# Fitting a nanobody to a ubiquitin-like domain

How does a binder cover a surface where greasy and polar groups lie side by side? The target is a ubiquitin-like domain-containing protein from Salmoninae. Its site offers valine, isoleucine, leucine and histidine on β-strands, with tyrosine, threonine and lysine in the adjoining loops. A partner must bury the nonpolar parts while leaving polar groups either paired or open to water.

Target sequence: LGNIKISIVNGLRGEIMEIDVGHSEEEMNNTTVLQLKQKISQRLPGWDIDTLTMKYTYKTLEDSRLLSCYGIQDKSLIHLVLDKYRK

Starting nanobody: QVQLQESGGGLEQPGGSLRLSCATSGVIDRILESGWYRQAPGKQRELVATFPSTGITNYADFVEGRFTISRDNAKNTVYLQMNGLRPEDTAVYYCHAFVELRASGKLKLYWGQGTQVTVSS

Folding the sequences together gives this model.
Amino acid sequence: LGNIKISIVNGLRGEIMEIDVGHSEEEMNNTTVLQLKQKISQRLPGWDIDTLTMKYTYKTLEDSRLLSCYGIQDKSLIHLVLDKYRK
Amino acid sequence: QVQLQESGGGLEQPGGSLRLSCATSGVIDRILESGWYRQAPGKQRELVATFPSTGITNYADFVEGRFTISRDNAKNTVYLQMNGLRPEDTAVYYCHAFVELRASGKLKLYWGQGTQVTVSS
Repeated sequence: LGNIKISIVNGLRGEIMEIDVGHSEEEMNNTTVLQLKQKISQRLPGWDIDTLTMKYTYKTLEDSRLLSCYGIQDKSLIHLVLDKYRK
Repeated sequence: QVQLQESGGGLEQPGGSLRLSCATSGVIDRILESGWYRQAPGKQRELVATFPSTGITNYADFVEGRFTISRDNAKNTVYLQMNGLRPEDTAVYYCHAFVELRASGKLKLYWGQGTQVTVSS
């Protein structure tokens, strides 16, 4: 089985990265937003993850919620926004 | 390979309207999401609206019901209808397409070059 991958776009630079969130829908469905943020921070070690806001369908993703609660699935695109640079 | 071209920007009065277009050309691929970002001088690029393949459109809070994103599948063109324009809407507007490439199965994000929208104060 292939990995479940979520694409992350950094709107400031227009860059995209892929994050593996498991090998099955079950693993992905048991992944929290915080766990995803931790995977992202491993790719962006100079960034303060606490200042990053993730948005999917314009909902701000809450750390303790499962990705599946927002309808996030394989090939989903999540938008990163820096809170301290947002109005 | 996918290419995006924006058009429809220009100068408008407060309360006016503009319709932005984003034509997609190139090899036929599966578009998973289309959308619009904007960037005003001295500010970060910010998300305006998305049109995912599911068809459920989404808008940033600052849109406040004034903009409508739509797609004409026959023309592979995404539109942003902008009504009730305000000076704070002044920005370069960029369309994007999040695409699954048929040849490789890879996911790519394509951007247009941008179209300027200016709303006089």

All structures and effects on binding described here come from computation, not experiment. Numbering runs sequentially along each chain and follows no antibody scheme. Each trial makes one or two swaps in the parent sequence, meaning the best design so far, and is compared with it.

## Trial 1

Q: The binder's D29, in CDR1, has no steady target contact, and H96, in CDR3, only grazes target H79. What do D29->Y and H96->Y do?

A: They are predicted to stabilize the complex, and both enter the parent sequence. Y96 packs against target H79 and hydrogen-bonds to it, while Y29 finds no steady partner. Binder A49 and T50 lose their backbone hydrogen bonds to target Y58. The larger ring at 96 probably reaches the histidine better, though this trial cannot separate the swaps.

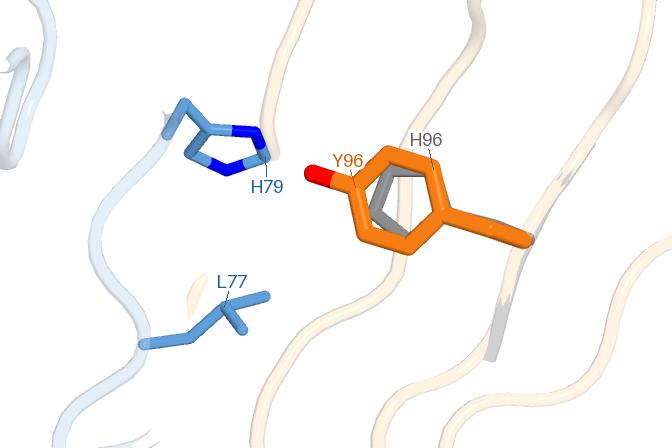
H96->Y near target L77 and H79, with the old side chain gray, the new one orange and target residues blue. Throughout, dashed lines are the polar contacts of just the one model drawn; the description keeps to bonds found in a majority of the models.

## Trial 2

Q: Binder L32, in CDR1, brushes target K75, while Y96 packs and hydrogen-bonds with target H79. What follows from L32->Y with Y96->H?

A: Predicted affinity is lower, so the parent stays. Y32 gains packing and a hydrogen bond with target K75, but H96 hardly reaches H79. The new lysine contact apparently cannot make up for weaker packing on the histidine.

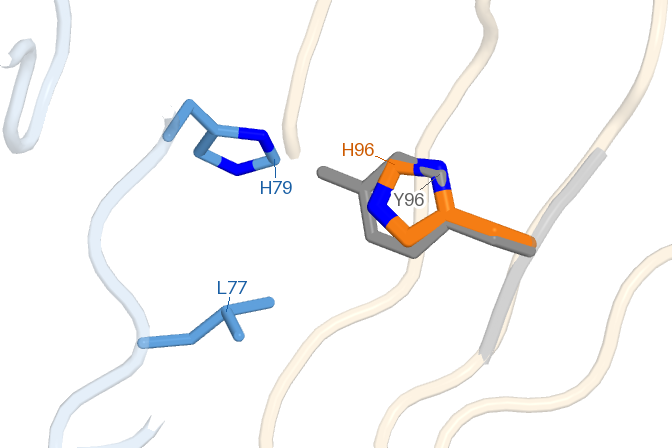
Y96->H near target L77 and H79.

## Trial 3

Q: Binder E33, in CDR1, hydrogen-bonds to target H79. How does E33->M fare?

A: The predicted loss is large, and the swap is dropped. The binder can no longer be placed with confidence, so its new contacts are unknown. Methionine has similar reach but no carboxylate, which suggests that the histidine needs a polar partner here.

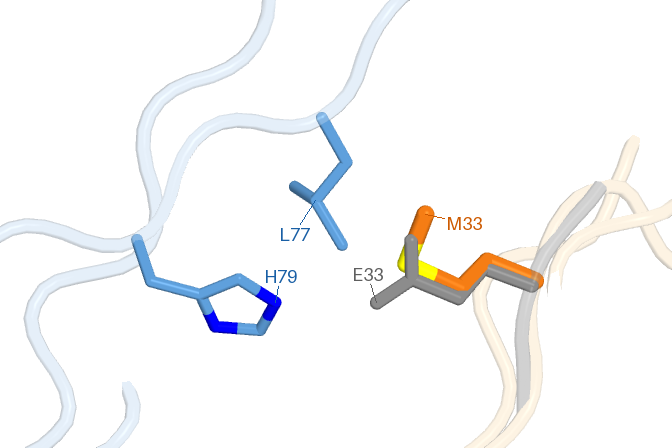
E33->M beside target L77 and H79.

## Trial 4

Q: In the binder's CDR3, F98 rests on target S7, I16 and L77, and L107 lies against target K75. What happens with F98->V and L107->F?

A: This design is predicted to bind more weakly and is set aside. The binder shifts: V98 keeps target I16 and L77 but loses S7, which F107 now touches along with K75. Some packing appears elsewhere, but binder E100 loses its salt bridge to target K75, and binder L109 leaves target V9. Less bulk at 98, more at 107, or both could be responsible.

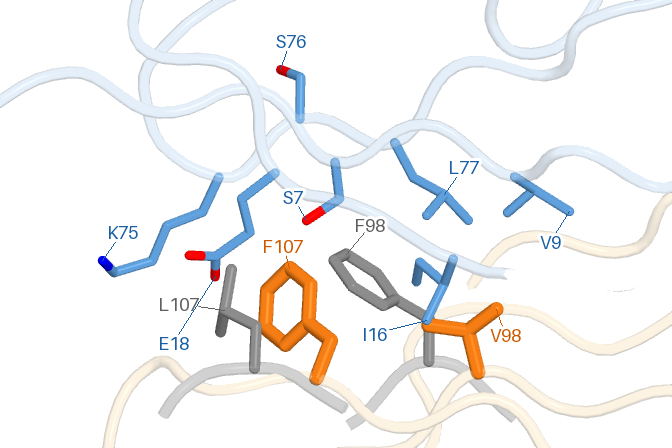
F98->V and L107->F among target residues including S7, V9, I16, K75 and L77.

## Trial 5

Q: Binder R30, in CDR1, holds its positive charge near target K75, the lysine that binder L107 packs against. What is the effect of R30->K with L107->F?

A: The modelled interaction gets much weaker, and neither swap is kept. K30 makes no steady contact, while F107 still meets target K75. Binder E33 picks up target L77, but binder L47 leaves target Y58 and the E100 salt bridge disappears again. Both designs with F107 lose that bridge, so the ring may disturb it, although this swap is never tested alone.

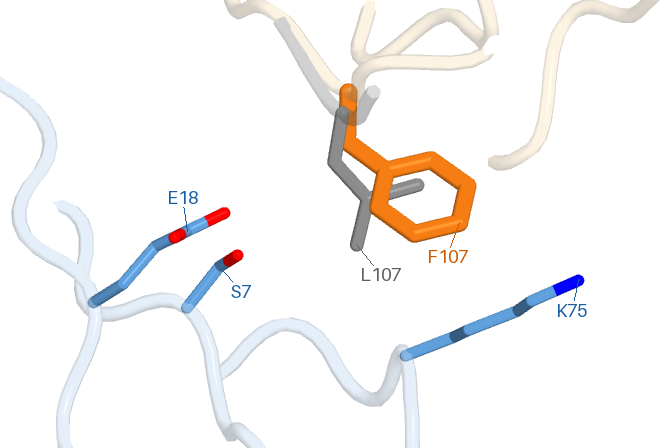
L107->F near target S7, E18 and K75.

## Trial 6

Q: Binder R30 sits near the like charge of target K75, and N58, in CDR2, lies against target T57 and Y58. What do R30->S and N58->D bring?

A: The pair is predicted to destabilize the complex and is discarded. S30 has no steady partner, and D58 retains only target Y58, which loses its packing with binder framework residues L47 and A60. Any relief from charge repulsion seems to be outweighed by a poorer fit around that tyrosine.

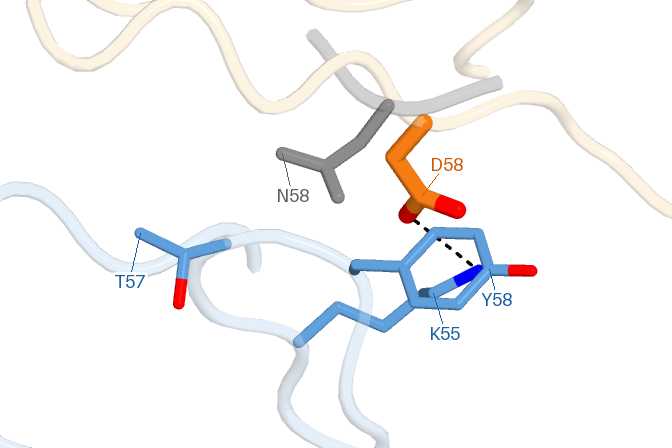
N58->D beside target K55, T57 and Y58.

## Trial 7

Q: Neither P52 in the binder's CDR2 nor G105 in its CDR3 touches the target steadily. What comes of P52->L with G105->R?

A: Predicted affinity is higher, and both swaps carry forward. L52 lightly touches target Y56 and T57, while R105 brings a positive charge close to target K75. Leucine may help by covering the edge of that loop, but a faint contact and a possible repulsion do not clearly explain the result.

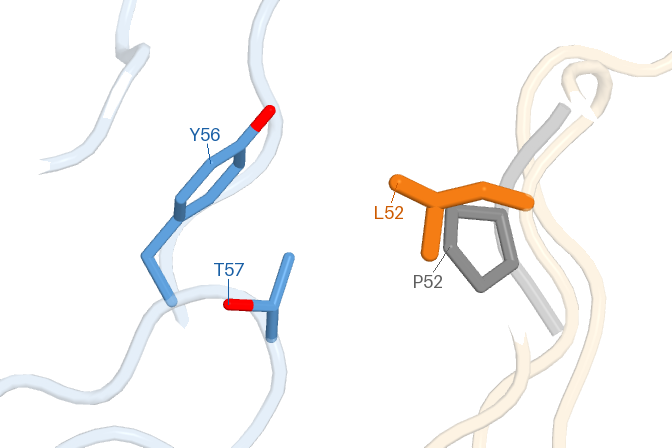
P52->L beside target Y56 and T57.

## Trial 8

Q: Binder F98 covers target S7, I16 and L77. What does F98->P do?

A: It is predicted to destabilize the complex severely, leaving the parent unchanged. No reliable binding arrangement emerges. Proline removes the aromatic surface, restricts the backbone and lacks an amide hydrogen, so it may spoil both the packing and the shape of CDR3.

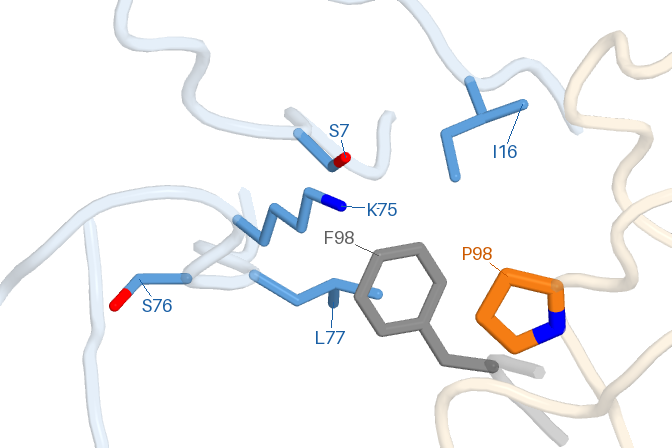
F98->P with target S7, I16, K75, S76 and L77.

## Trial 9

Q: Binder Y96 packs and hydrogen-bonds with target H79, and F98 contacts target S7, I16 and L77. How do Y96->W and F98->I fare together?

A: Predicted affinity is far lower, and the pair is rejected. The binder's placement is too uncertain to assign contacts. Tryptophan may be too bulky, or branched isoleucine a poor substitute for a flat ring. Hydrophobic character alone appears insufficient.

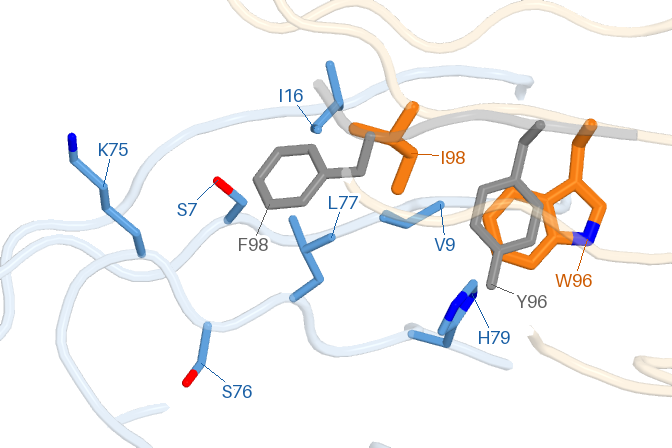
Y96->W and F98->I among target residues including S7, I16, L77 and H79.

## Trial 10

Q: In the current parent, binder N58 packs against target T57. What is the effect of N58->G?

A: The design is predicted to bind more tightly and becomes the parent sequence. G58 only skims target T57 and Y58, but binder L52 and I56 now settle against T57. Removing the side chain probably lets these CDR2 neighbours approach more closely.

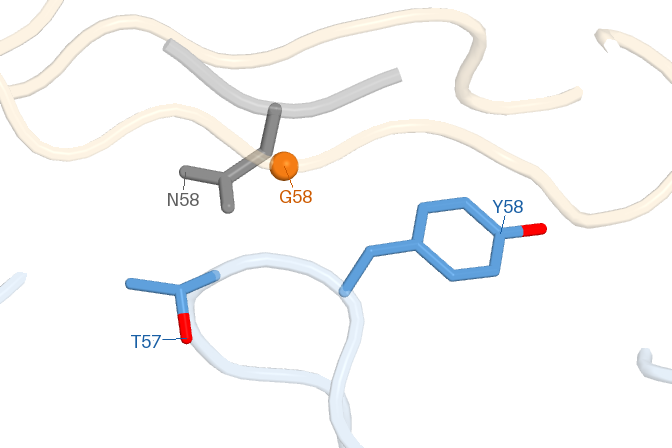
N58->G beside target T57 and Y58.

## Trial 11

Q: Binder Y59, in CDR2, makes only glancing contact with target Y58. What happens with Y59->I?

A: The result is a predicted gain, and I59 is kept. It too hardly touches target Y58, so the contacts do not explain the difference.

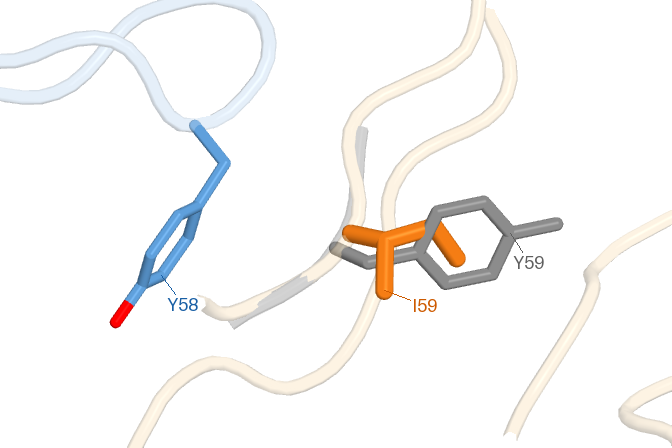
Y59->I near target Y58.

## Trial 12

Q: Binder Y96 still engages target H79, and F98 still rests on target S7, I16 and L77. What follows from Y96->K with F98->H?

A: The modelled interaction becomes far weaker, so the parent stands. There is no trustworthy bound structure to inspect. Burying a charged lysine and a more polar ring probably costs hydration without restoring the original packing, but the share due to each swap is unknown.

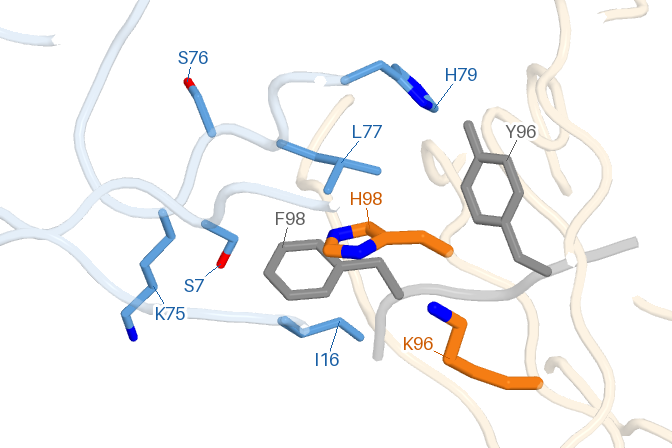
Y96->K and F98->H among target residues including S7, I16, L77 and H79.

## Trial 13

Q: Binder G58 lies just within reach of target T57 and Y58. What does G58->L do?

A: It brings a large predicted loss, and glycine stays. L58 packs against both target residues, but binder L52 loses target Y56 and binder I56 loses target T57. The leucine seems to act as a wedge, making its own contacts while holding its neighbours away.

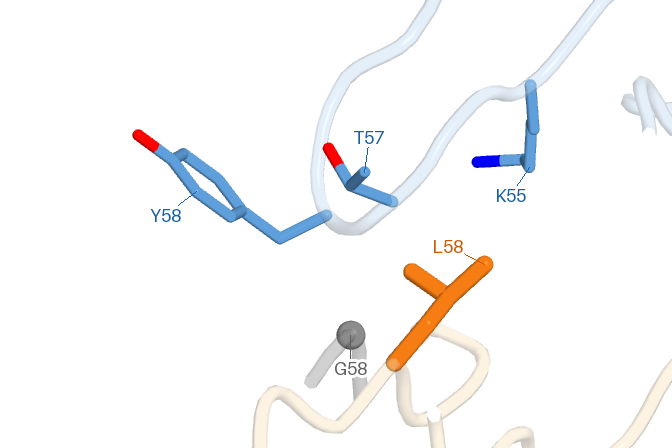
G58->L beside target K55, T57 and Y58.

## Trial 14

Q: Binder L52 now rests on target Y56 and T57, while G58 skims target T57 and Y58. What comes of L52->R with G58->A?

A: Binding is predicted to be weaker, and neither swap is retained. R52 packs and hydrogen-bonds with target Y56, and A58 meets target T57. However, binder positions 52 and 56 no longer pack on T57, and binder E33 loses target L77. Even a methyl group at 58 may crowd the loop, though arginine could equally be the cause.

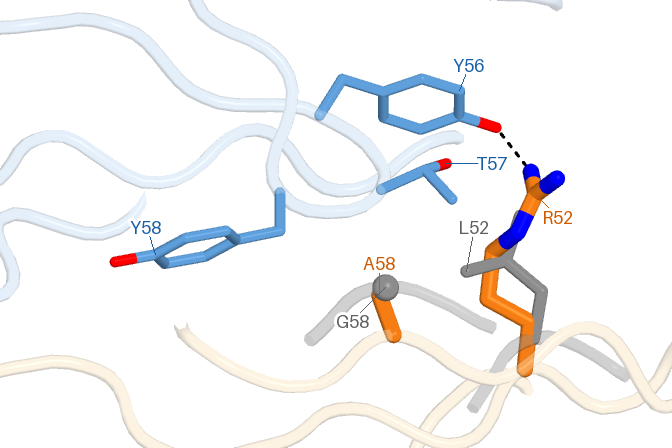
L52->R and G58->A with target Y56, T57 and Y58.

## Trial 15

Q: Binder L32 brushes target K75. How does L32->Y fare alone?

A: Predicted affinity is about the same, and the parent keeps leucine. Y32 packs and hydrogen-bonds with target K75, and binder R30 is no longer close to that lysine. The new bond may merely replace one with water. This result also points to Y96->H as the likely liability in trial 2, although the parent differs.

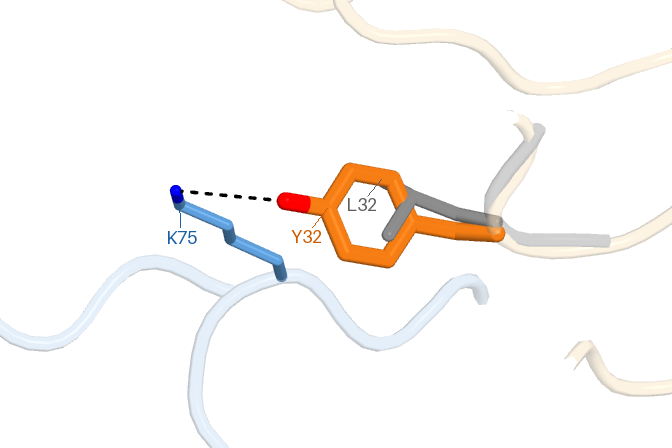
L32->Y beside target K75.

## Trial 16

Q: Binder Y96 offers target H79 both packing and a hydrogen bond. What is the effect of Y96->F?

A: The modelled interaction is essentially unchanged, and Y96 remains. F96 preserves the packing without the hydrogen bond, suggesting that the six-membered ring matters more than its hydroxyl.

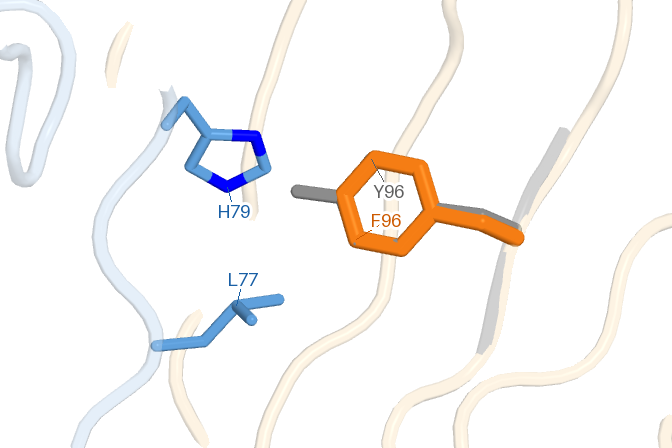
Y96->F near target L77 and H79.

## Trial 17

Q: Binder L52 covers target Y56 and T57, and G58 lightly touches target T57 and Y58. What do L52->A and G58->D bring?

A: The design is predicted to bind much more weakly and is dropped. D58 forms a salt bridge with target K55 and packs against T57 and Y58, but A52 has no steady contact. Binder I56 loses target T57, binder E33 loses target L77, and binder L47 trades target Y58 for V81. The salt bridge apparently cannot repay the disrupted packing, to which either swap may contribute.

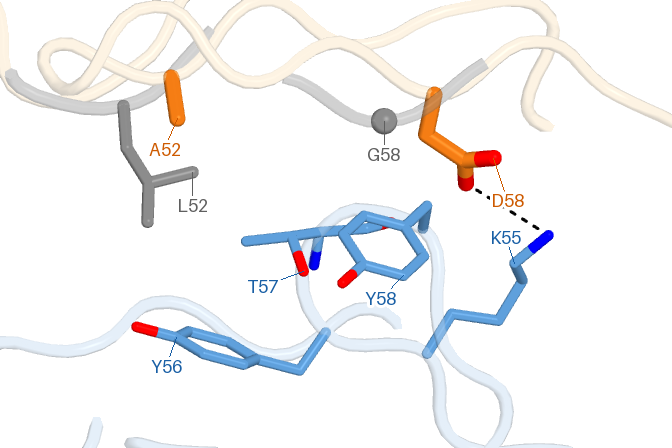
L52->A and G58->D with target K55, Y56, T57 and Y58.

## What this target wants from a binder

The best design is the parent sequence established in trial 11, carrying D29->Y, P52->L, N58->G, Y59->I, H96->Y and G105->R. It is predicted to bind far more tightly than the starting nanobody, and its interface is modelled with confidence.

Final sequence: QVQLQESGGGLEQPGGSLRLSCATSGVIYRILESGWYRQAPGKQRELVATFLSTGITGIADFVEGRFTISRDNAKNTVYLQMNGLRPEDTAVYYCYAFVELRASRKLKLYWGQGTQVTVSS

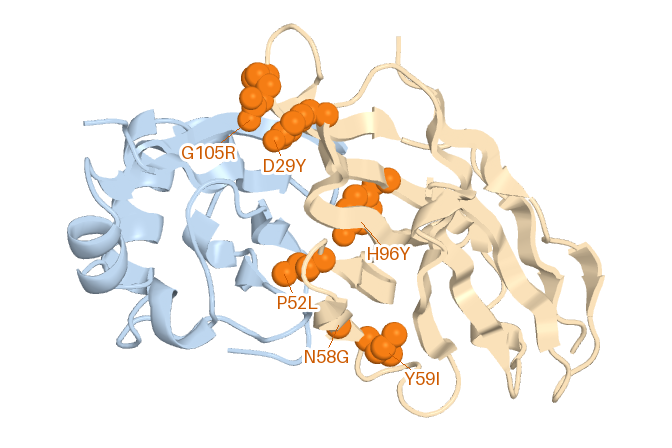
The final complex, with the target pale blue, the binder pale orange and side chains that differ from the start as orange spheres.

On the target's strands, the predictions favor tyrosine or phenylalanine at binder position 96 against target H79, with binder E33 as a polar partner for that histidine. They also favor phenylalanine at 98 over target S7, I16 and L77. Binder Y37, L47, L109 and W111 add surrounding contacts, but their importance is untested.

At the target loop from Y56 to Y58, the favored combination is binder L52 with G58, where glycine seems to leave room for L52 and I56 to pack. Near target K75, the predictions support keeping binder L107 and the E100 salt bridge. Binder Y29 and R105 have no separately established benefit, and the predicted gain from I59 is unexplained.

The predictions argue against methionine at 33, proline at 98, bulk at 58 and paired swaps that replace the phenyl ring at 98. They also give little reason to pursue an extra hydrogen bond or salt bridge at the expense of neighbouring packing.